The target, a HypC/HybG/HupF family hydrogenase formation chaperone from Deferribacterales: MCLGFPGKIIELDEFGATVDIGGTKREVSIMMLPDEVVMGDWVMVHAGMAIAKMDPIEAMKTLEVLREFADGLDD

The starting nanobody (VHH): QLQLVESGGGLVQAGGSMRLSCAASGSVSGYRMGWHRQAPGKQRELVAAILGDRTYYDDSVKGRFTISRDNTKNTVYLQMNSLKVEDTAVYYCARADVSSGYLRFYWGQGTQVTVSS

Predicted starting complex, target first:
């Protein structure tokens, strides 16, 4: 099961958004996005799509968990 | 000033069909147009969207609802078939606009759809 990843919006235009996902910039579609967003907002990204706006606290907690998981794998 | 006006809602029996219309005072062809719904006590949710040739449907309505548009009339439609009581909600049309780092929605007033068993 692939979970979505938090990404921070760093660019927005008529066609989509650029998000920073764990240090990697990705272009994502806003087609499925039900929420109004601004530059700097956090979104859940799945399969190249922004699918929901995220609370920043929840986004940071999710990133911390993902980082800790990745650190464990690197051992 | 963009205005969106929904129409076509009303009372319908479960299993029935209904078509909603959204008349825009401006262009729909260059924008993501969407239908959202809000049932009593629930948050508004996106049920269908159209941008260019691409469409999106929420899983709860896929196969039953069809979004379409007529760019010459600046009108977006939602054809709803096989209606269920769970589809009861106020349905809102929205145009997504991106300007200066903001994605904002312009909303219509909504139209009530009530599905009776």
């Amino acid at each position: 099961m692939c979970l979505g990843f938090p990404g921070k919006i760093i660019e927005l235009d008529e066609f989509g958004a650029t998000v920073d996902i764990g240090g990697t910039k990705r272009e994502v579609s806003i087609m499925m996005l039900p929420d109004e967003v601004v530059m700097g907002d956090w979104v859940m990204v799945h399969a190249g799509m922004a699918i929901a706006k995220m609370d920043p606290i929840e986004a940071m907690k999710t990133l911390e968990v993902l980082r800790e998981f990745a650190d464990g794998l690197d051992d | 000033q963009l205005q969106l006006v929904e129409s076509g809602g009303g009372l319908v029996q479960a299993g029935g069909s209904m078509r909603l219309s959204c008349a825009a005072s401006g262009s729909v062809s260059g924008y993501r147009m969407g239908w959202h719904r809000q049932a009593p006590g629930k948050q508004r949710e996106l049920v269908a969207a159209i941008l260019g040739d691409r469409t999106y449907y929420d899983d709860s309505v896929k196969g039953r609802f069809t979004i379409s548009r007529d760019n010459t009339k600046n009108t977006v439609y939602l054809q709803m078939n096989s209606l269920k009581v769970e589809d009861t909600a106020v349905y809102y049309c929205a145009r997504a606009d991106v300007s200066s780092g903001y994605l904002r929605f312009y909303w219509g007033q909504g139209t009530q759809v009530t599905v009776s068993s």

The site centred on target residues S29 to M39, where the nonpolar run I30, M31, M32, L33 and P34 leads through acidic D35 and E36 into a strand carrying V37, V38 and M39. Target L12 to F15 and M49 completed it. The nanobody's CDR3 lay along the strand, while CDR1, CDR2 and the framework met the nonpolar loop.

All structures were predicted, and every verdict on binding was computed from their interfaces rather than measured. Numbering is sequential along each chain and follows no antibody scheme. Each round mutated the best nanobody design so far and was compared with it.

## Round 1: Y102->T

Y102->T in CDR3 ranked better and was carried forward. The tyrosine had rested against target V38, and threonine did the same, so the contacts did not explain the gain. One possibility is that a β-branched residue, which favors an extended backbone, suited a position whose neighbours were hydrogen-bonded to the target strand.

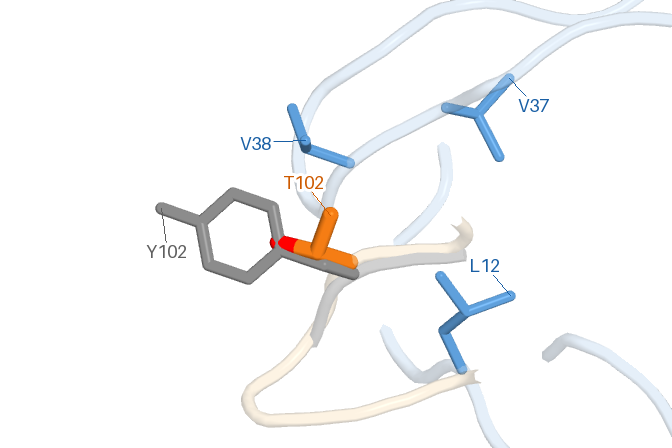
Y102->T, with the old side chain in gray, the new one in orange and target L12, V37 and V38 in blue. In every panel, a dashed line is a polar contact in that particular model; only those that persist from model to model count as bonds in the text.

## Round 2: R32->Y and G101->R

With R32->Y in CDR1 and G101->R in CDR3, predicted affinity was far lower. Binder R32 had hydrogen-bonded to the backbone of target I30, M31 and L33, while binder G101 had paired backbone to backbone with target M39. The variant could not be placed reliably. Tyrosine cannot reproduce arginine's array of hydrogen-bond donors, but either mutation could have been responsible.

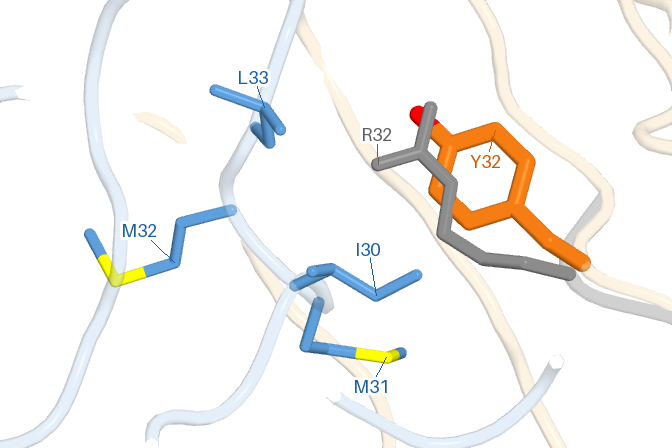
R32->Y, with the variant laid onto the earlier pose beside target I30, M31, M32 and L33.

## Round 3: T102->S and F105->T

The CDR3 pair T102->S and F105->T was predicted to be severely damaging. Binder T102 had touched target V38, and binder F105 had lain across target P34, D35 and E36. No dependable pose emerged afterwards. Both mutations removed nonpolar surface, a plausible cause that could not be assigned to one position.

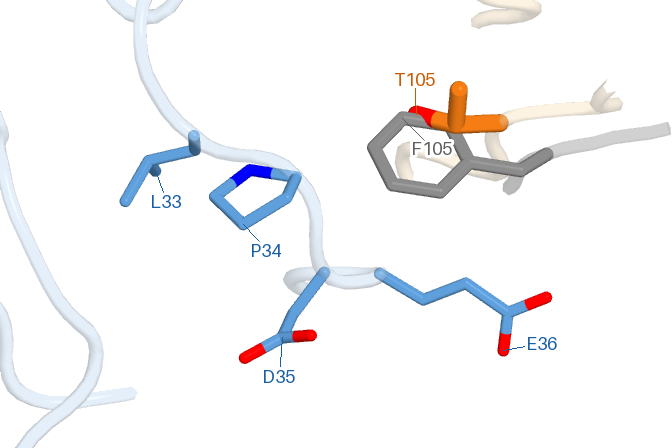
F105->T beside target L33, P34, D35 and E36.

## Round 4: V98->I and R104->K

V98->I and R104->K in CDR3 left predicted binding essentially unchanged and were not kept. Isoleucine met target L12, D13 and E14 just as valine had, and lysine, like arginine, only grazed target E36. Each swap preserved the character of its side chain, which probably explained the tolerance.

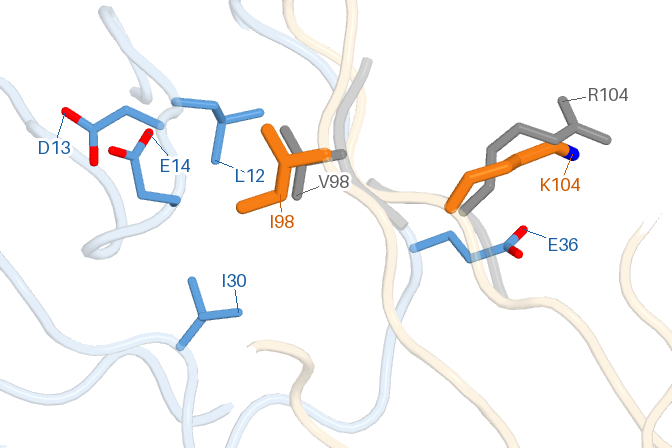
V98->I and R104->K with target L12, D13, E14, I30 and E36.

## Round 5: V98->N and T102->Y

Combining V98->N with T102->Y ranked far worse. The valine had sat against target L12 to E14 and the threonine against target V38, but the new contacts were too uncertain to read. Restoring tyrosine undid the favorable mutation of round 1, and a polar amide beside target L12 may have added to the cost.

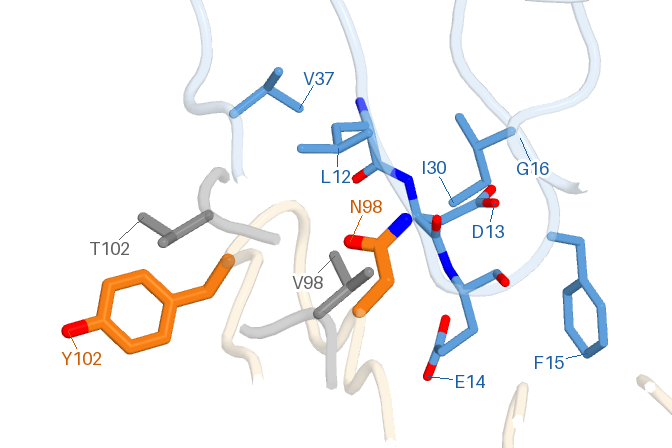
V98->N and T102->Y, laid onto the earlier pose near target L12 to G16, I30 and V37.

## Round 6: Y56->L

Y56->L in CDR2 was expected to reduce affinity sharply. Leucine still contacted target M31 and M32, the tyrosine's partners, so the contacts left the drop unexplained. Simply offering these methionines a hydrophobic side chain was apparently not enough.

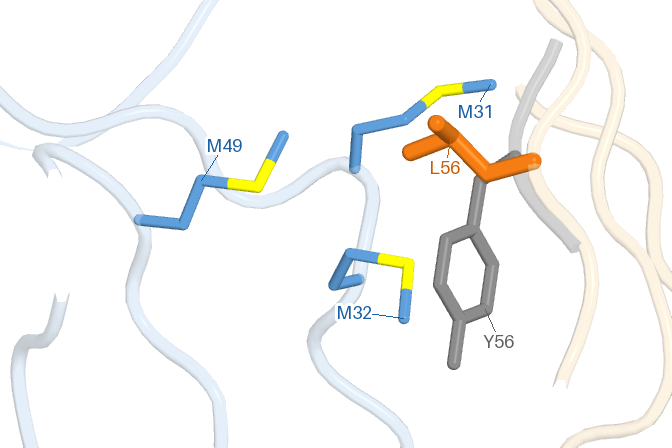
Y56->L beside target M31, M32 and M49.

## Round 7: F105->K

Predicted binding was greatly reduced by F105->K alone. The phenylalanine had covered target P34 to E36, with its backbone hydrogen-bonded to E36, and the variant had no trustworthy pose. Lysine might seem a natural partner for target D35 and E36, but the result suggested that nonpolar packing mattered more here than complementary charge.

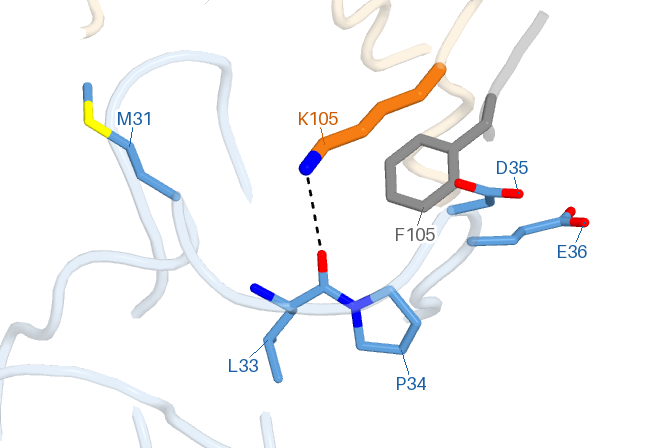
F105->K with target M31 and L33 to E36.

## Round 8: V98->H and T102->L

V98->H together with T102->L gave a much lower predicted affinity. Histidine kept the valine's contacts with target L12, D13 and E14 and added a hydrogen bond to the L12 backbone, while leucine stayed against target V38. No lost contact accounted for the result. Both positions gave up β-branching, which may have altered the preferred shape of CDR3.

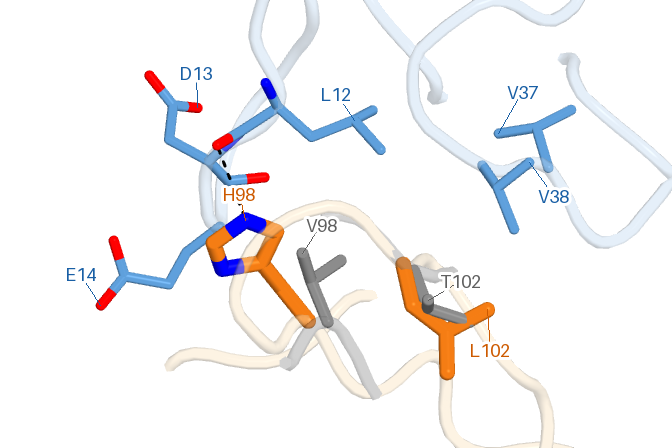
V98->H and T102->L with target L12 to E14, V37 and V38.

## Round 9: R32->N and G101->N

The variant with R32->N and G101->N ranked far worse. Its position on the target was unresolved. Asparagine is probably too short to replace the arginine's bonds to the backbone of target I30, M31 and L33. A side chain at binder position 101 might also have disturbed the pairing with target M39, though the effects were not separated.

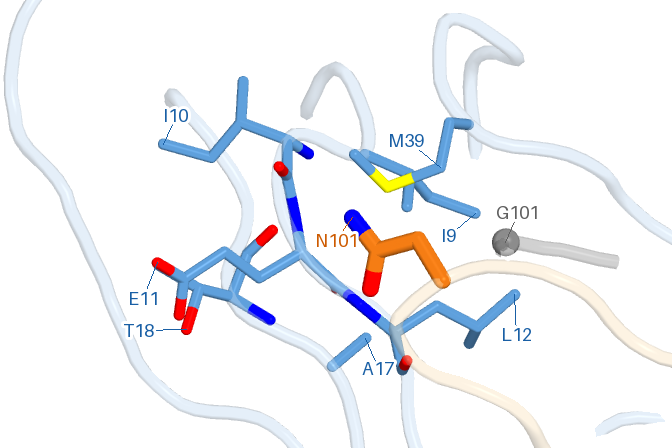
G101->N, laid onto the earlier pose among target I9 to L12, A17, T18 and M39.

## Round 10: A49->V and F105->K

A49->V in CDR2, paired with F105->K, was predicted to be highly damaging. The alanine had only brushed target M31, whereas the phenylalanine had spanned target P34 to E36. No reliable complex was obtained. Since F105->K had behaved this way alone, the round showed only that valine did not rescue it.

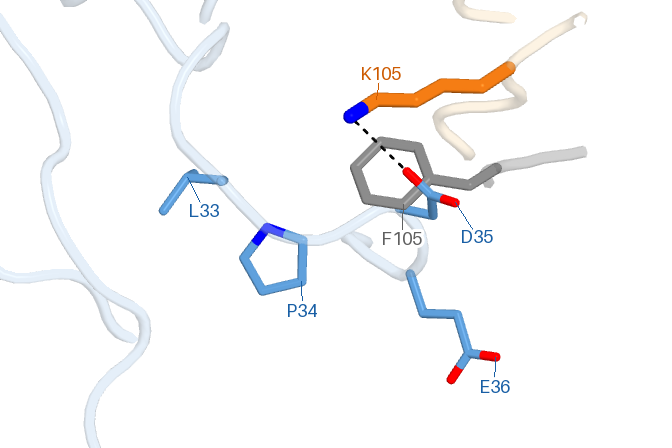
F105->K beside target L33, P34, D35 and E36.

## Round 11: Y56->I and L103->D

After Y56->I and L103->D, predicted affinity fell steeply. Binder Y56 had contacted target M31 and M32, and binder L103 in CDR3 had nestled against target I30 and V37 while pairing with the V37 backbone. The new pose was uncertain. A carboxylate among those nonpolar residues would likely be costly, but round 6 made position 56 a suspect too.

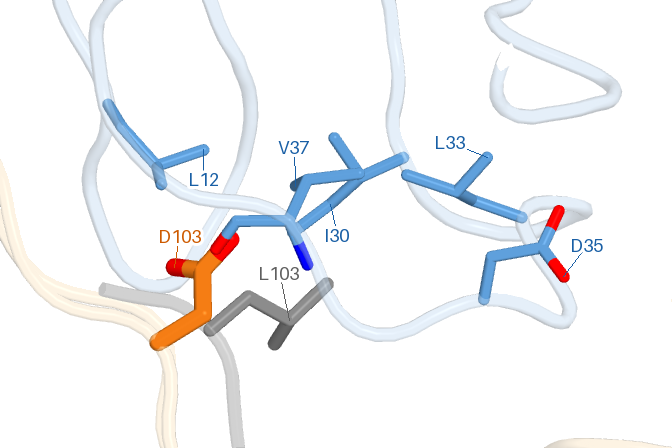
L103->D, laid onto the earlier pose near target L12, I30, L33, D35 and V37.

## Round 12: A96->S and F105->L

A96->S and F105->L in CDR3 improved predicted binding, and both were kept. Neither residue at position 96 made lasting contact with the target. Leucine at 105 retained the packing against target D35 and E36 and the backbone bond to E36, but gave up P34.

Elsewhere, binder A49 settled against target M31 and binder Y56 reached target M49, while binder L103 lost target I30. A smaller nonpolar residue at 105 may have let the interface reseat, although an indirect effect of the serine was also possible.

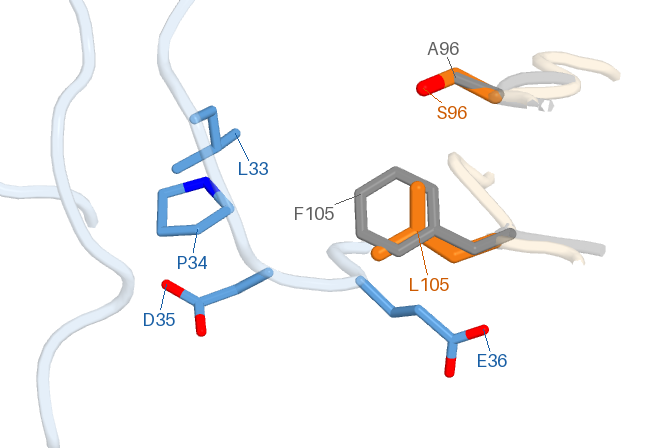
F105->L and A96->S with target L33 to E36.

## Round 13: Y56->E and D58->G

The CDR2 mutations Y56->E and D58->G were predicted to be advantageous and joined the best design so far. Glutamate contacted target M31, M32 and M49 as tyrosine had, and position 58 remained at the fringe of target M32. Binder R54 gained contact with target M31. The pair effectively moved a negative charge from 58 to 56, which may have helped position R54, but neither mutation could be credited alone.

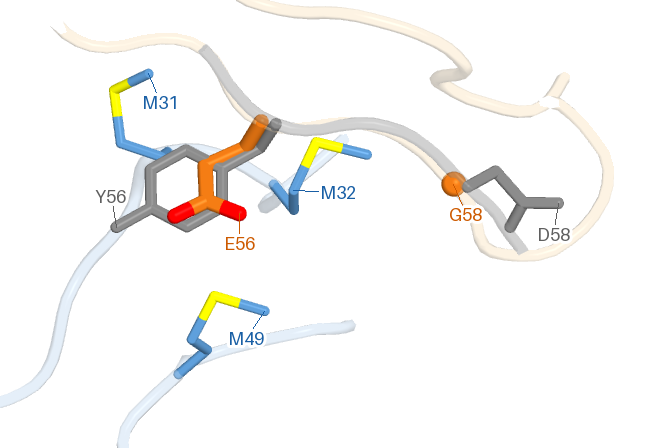
Y56->E and D58->G with target M31, M32 and M49.

## Round 14: R32->E

On its own, R32->E ranked far worse. Glutamate hydrogen-bonded to target S29 and the I30 backbone, but the arginine's bonds to the M31 and L33 backbone were gone. The pose shifted: binder Y31 met target E14 and F15, and binder H36 bonded to the target M31 backbone, while binder H36 and L46 left target P34 and binder L51 left target M31. A carboxylate cannot donate hydrogen bonds to backbone carbonyls, so the arginine had probably held this loop in register.

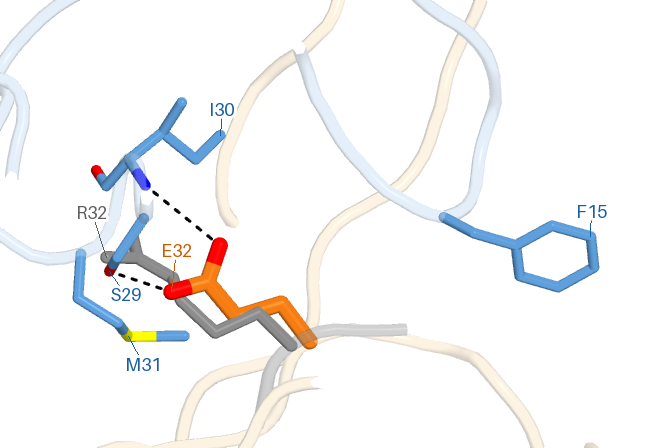
R32->E, with the old binder laid onto the new pose beside target F15, S29, I30 and M31.

## Round 15: A49->V and L51->F

A49->V and L51->F in CDR2 were predicted to be tolerated, with no clear gain, and were not carried forward. Both positions stayed against target M31, and the phenylalanine also reached target E14 and F15. There seemed to be room for larger nonpolar residues here, but the wider contact brought no net benefit.

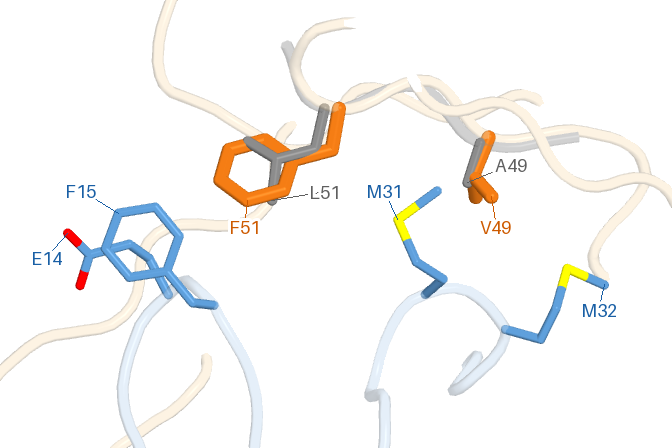
L51->F and A49->V with target E14, F15, M31 and M32.

## Round 16: E56->G

Predicted affinity was about the same after E56->G, and glutamate was retained. Glycine lost target M49 and only skimmed M31 and M32. The glutamate's packing therefore appeared to contribute little overall. The gain in round 13 may instead have come from removing the tyrosine or from D58->G.

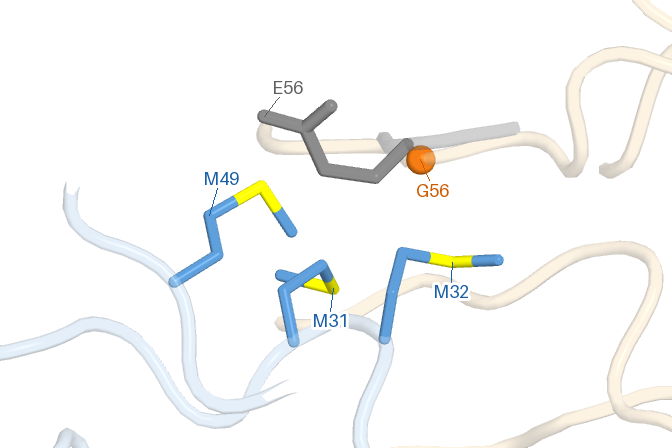
E56->G beside target M31, M32 and M49.

## Round 17: R32->N and L103->R

R32->N with L103->R was expected to reduce affinity greatly. Asparagine still touched target M31 but made none of the original arginine's backbone bonds. The new arginine at 103 kept the contacts with target V37, lay against I30 and bonded to the backbone of I30, L33 and D35.

Binder H36 and L46 moved from target P34 to M31, binder R54 lost target M31, and binder E56 bonded to target S29. Supplying donors to the loop from another position apparently could not make up for what the pair removed.

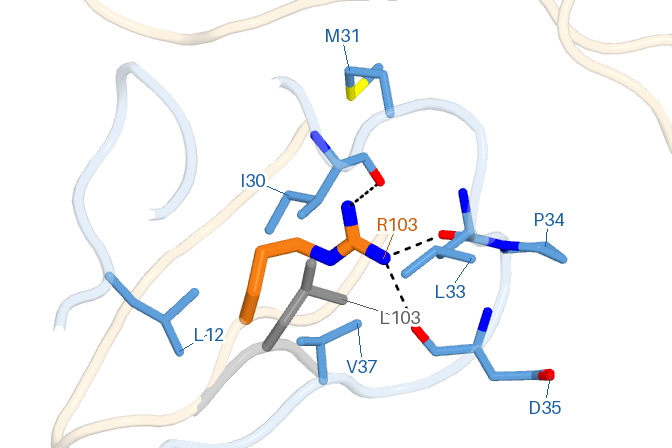
L103->R among target L12, I30, M31, L33 to D35 and V37.

## Round 18: R32->I and L105->K

With R32->I and L105->K, predicted binding was strongly reduced. Isoleucine lay against target I30 and M31, but its side chain could not hydrogen-bond to them. Lysine kept the backbone bond to target E36, exchanged contact with D35 for P34 and bonded to the L33 backbone. Binder L103 regained target I30, and binder L46 lost target P34. Rounds 7 and 14 suggested that either position could have contributed to the decline.

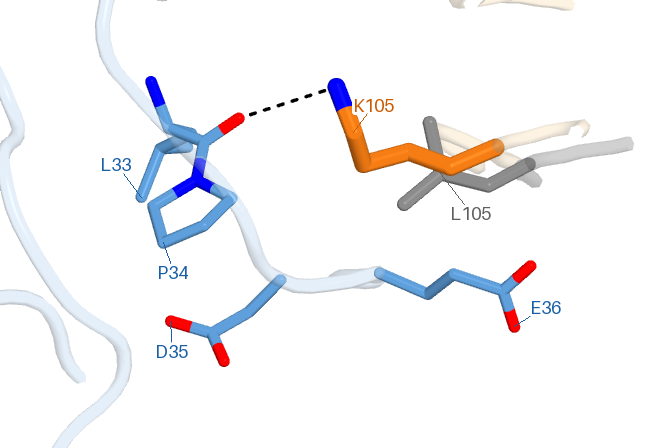
L105->K beside target L33, P34, D35 and E36.

## The design and the site's preferences

The best design overall came from round 13. It carried Y56->E, D58->G, A96->S, Y102->T and F105->L, ranked far better than the start and had a confidently predicted interface.

Its sequence: QLQLVESGGGLVQAGGSMRLSCAASGSVSGYRMGWHRQAPGKQRELVAAILGDRTEYGDSVKGRFTISRDNTKNTVYLQMNSLKVEDTAVYYCARSDVSSGTLRLYWGQGTQVTVSS

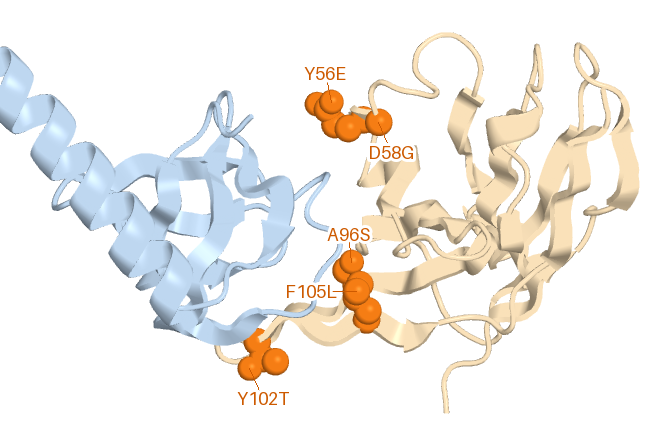
The final complex, with the target in pale blue, the binder in pale orange and side chains that differ from the start as orange spheres.

The predictions favored a binder that hydrogen-bonded to the target's backbone and covered the nonpolar side chains around it. Arginine at binder position 32 served the I30 to L33 loop, and every variant lacking it ranked far worse, although only R32->E isolated the position. Binder G101 and L103 paired with the target strand at M39 and V37. Glycine and leucine remained the safest choices there, with the caveat that neither was mutated alone.

Elsewhere in CDR3, the predictions favored valine or isoleucine at 98 against target L12 to E14, threonine over tyrosine at 102 against target V38, and a nonpolar residue at 105, where leucine did best in company with S96. Binder A49, L51 and R54 gathered around target M31, with larger nonpolar residues tolerated at 49 and 51, while framework H36 and L46 covered target P34. Binder position 56 needed no side chain once G58 was present, yet leucine there was predicted to be very damaging in an earlier background.

The predictions argued against replacing binder R32, against lysine at 105 despite the nearby target acids and, less firmly, against polar residues at 98 or charged ones at 103. New hydrogen bonds were a poor guide by themselves, since several variants gained them and still had far lower predicted affinity.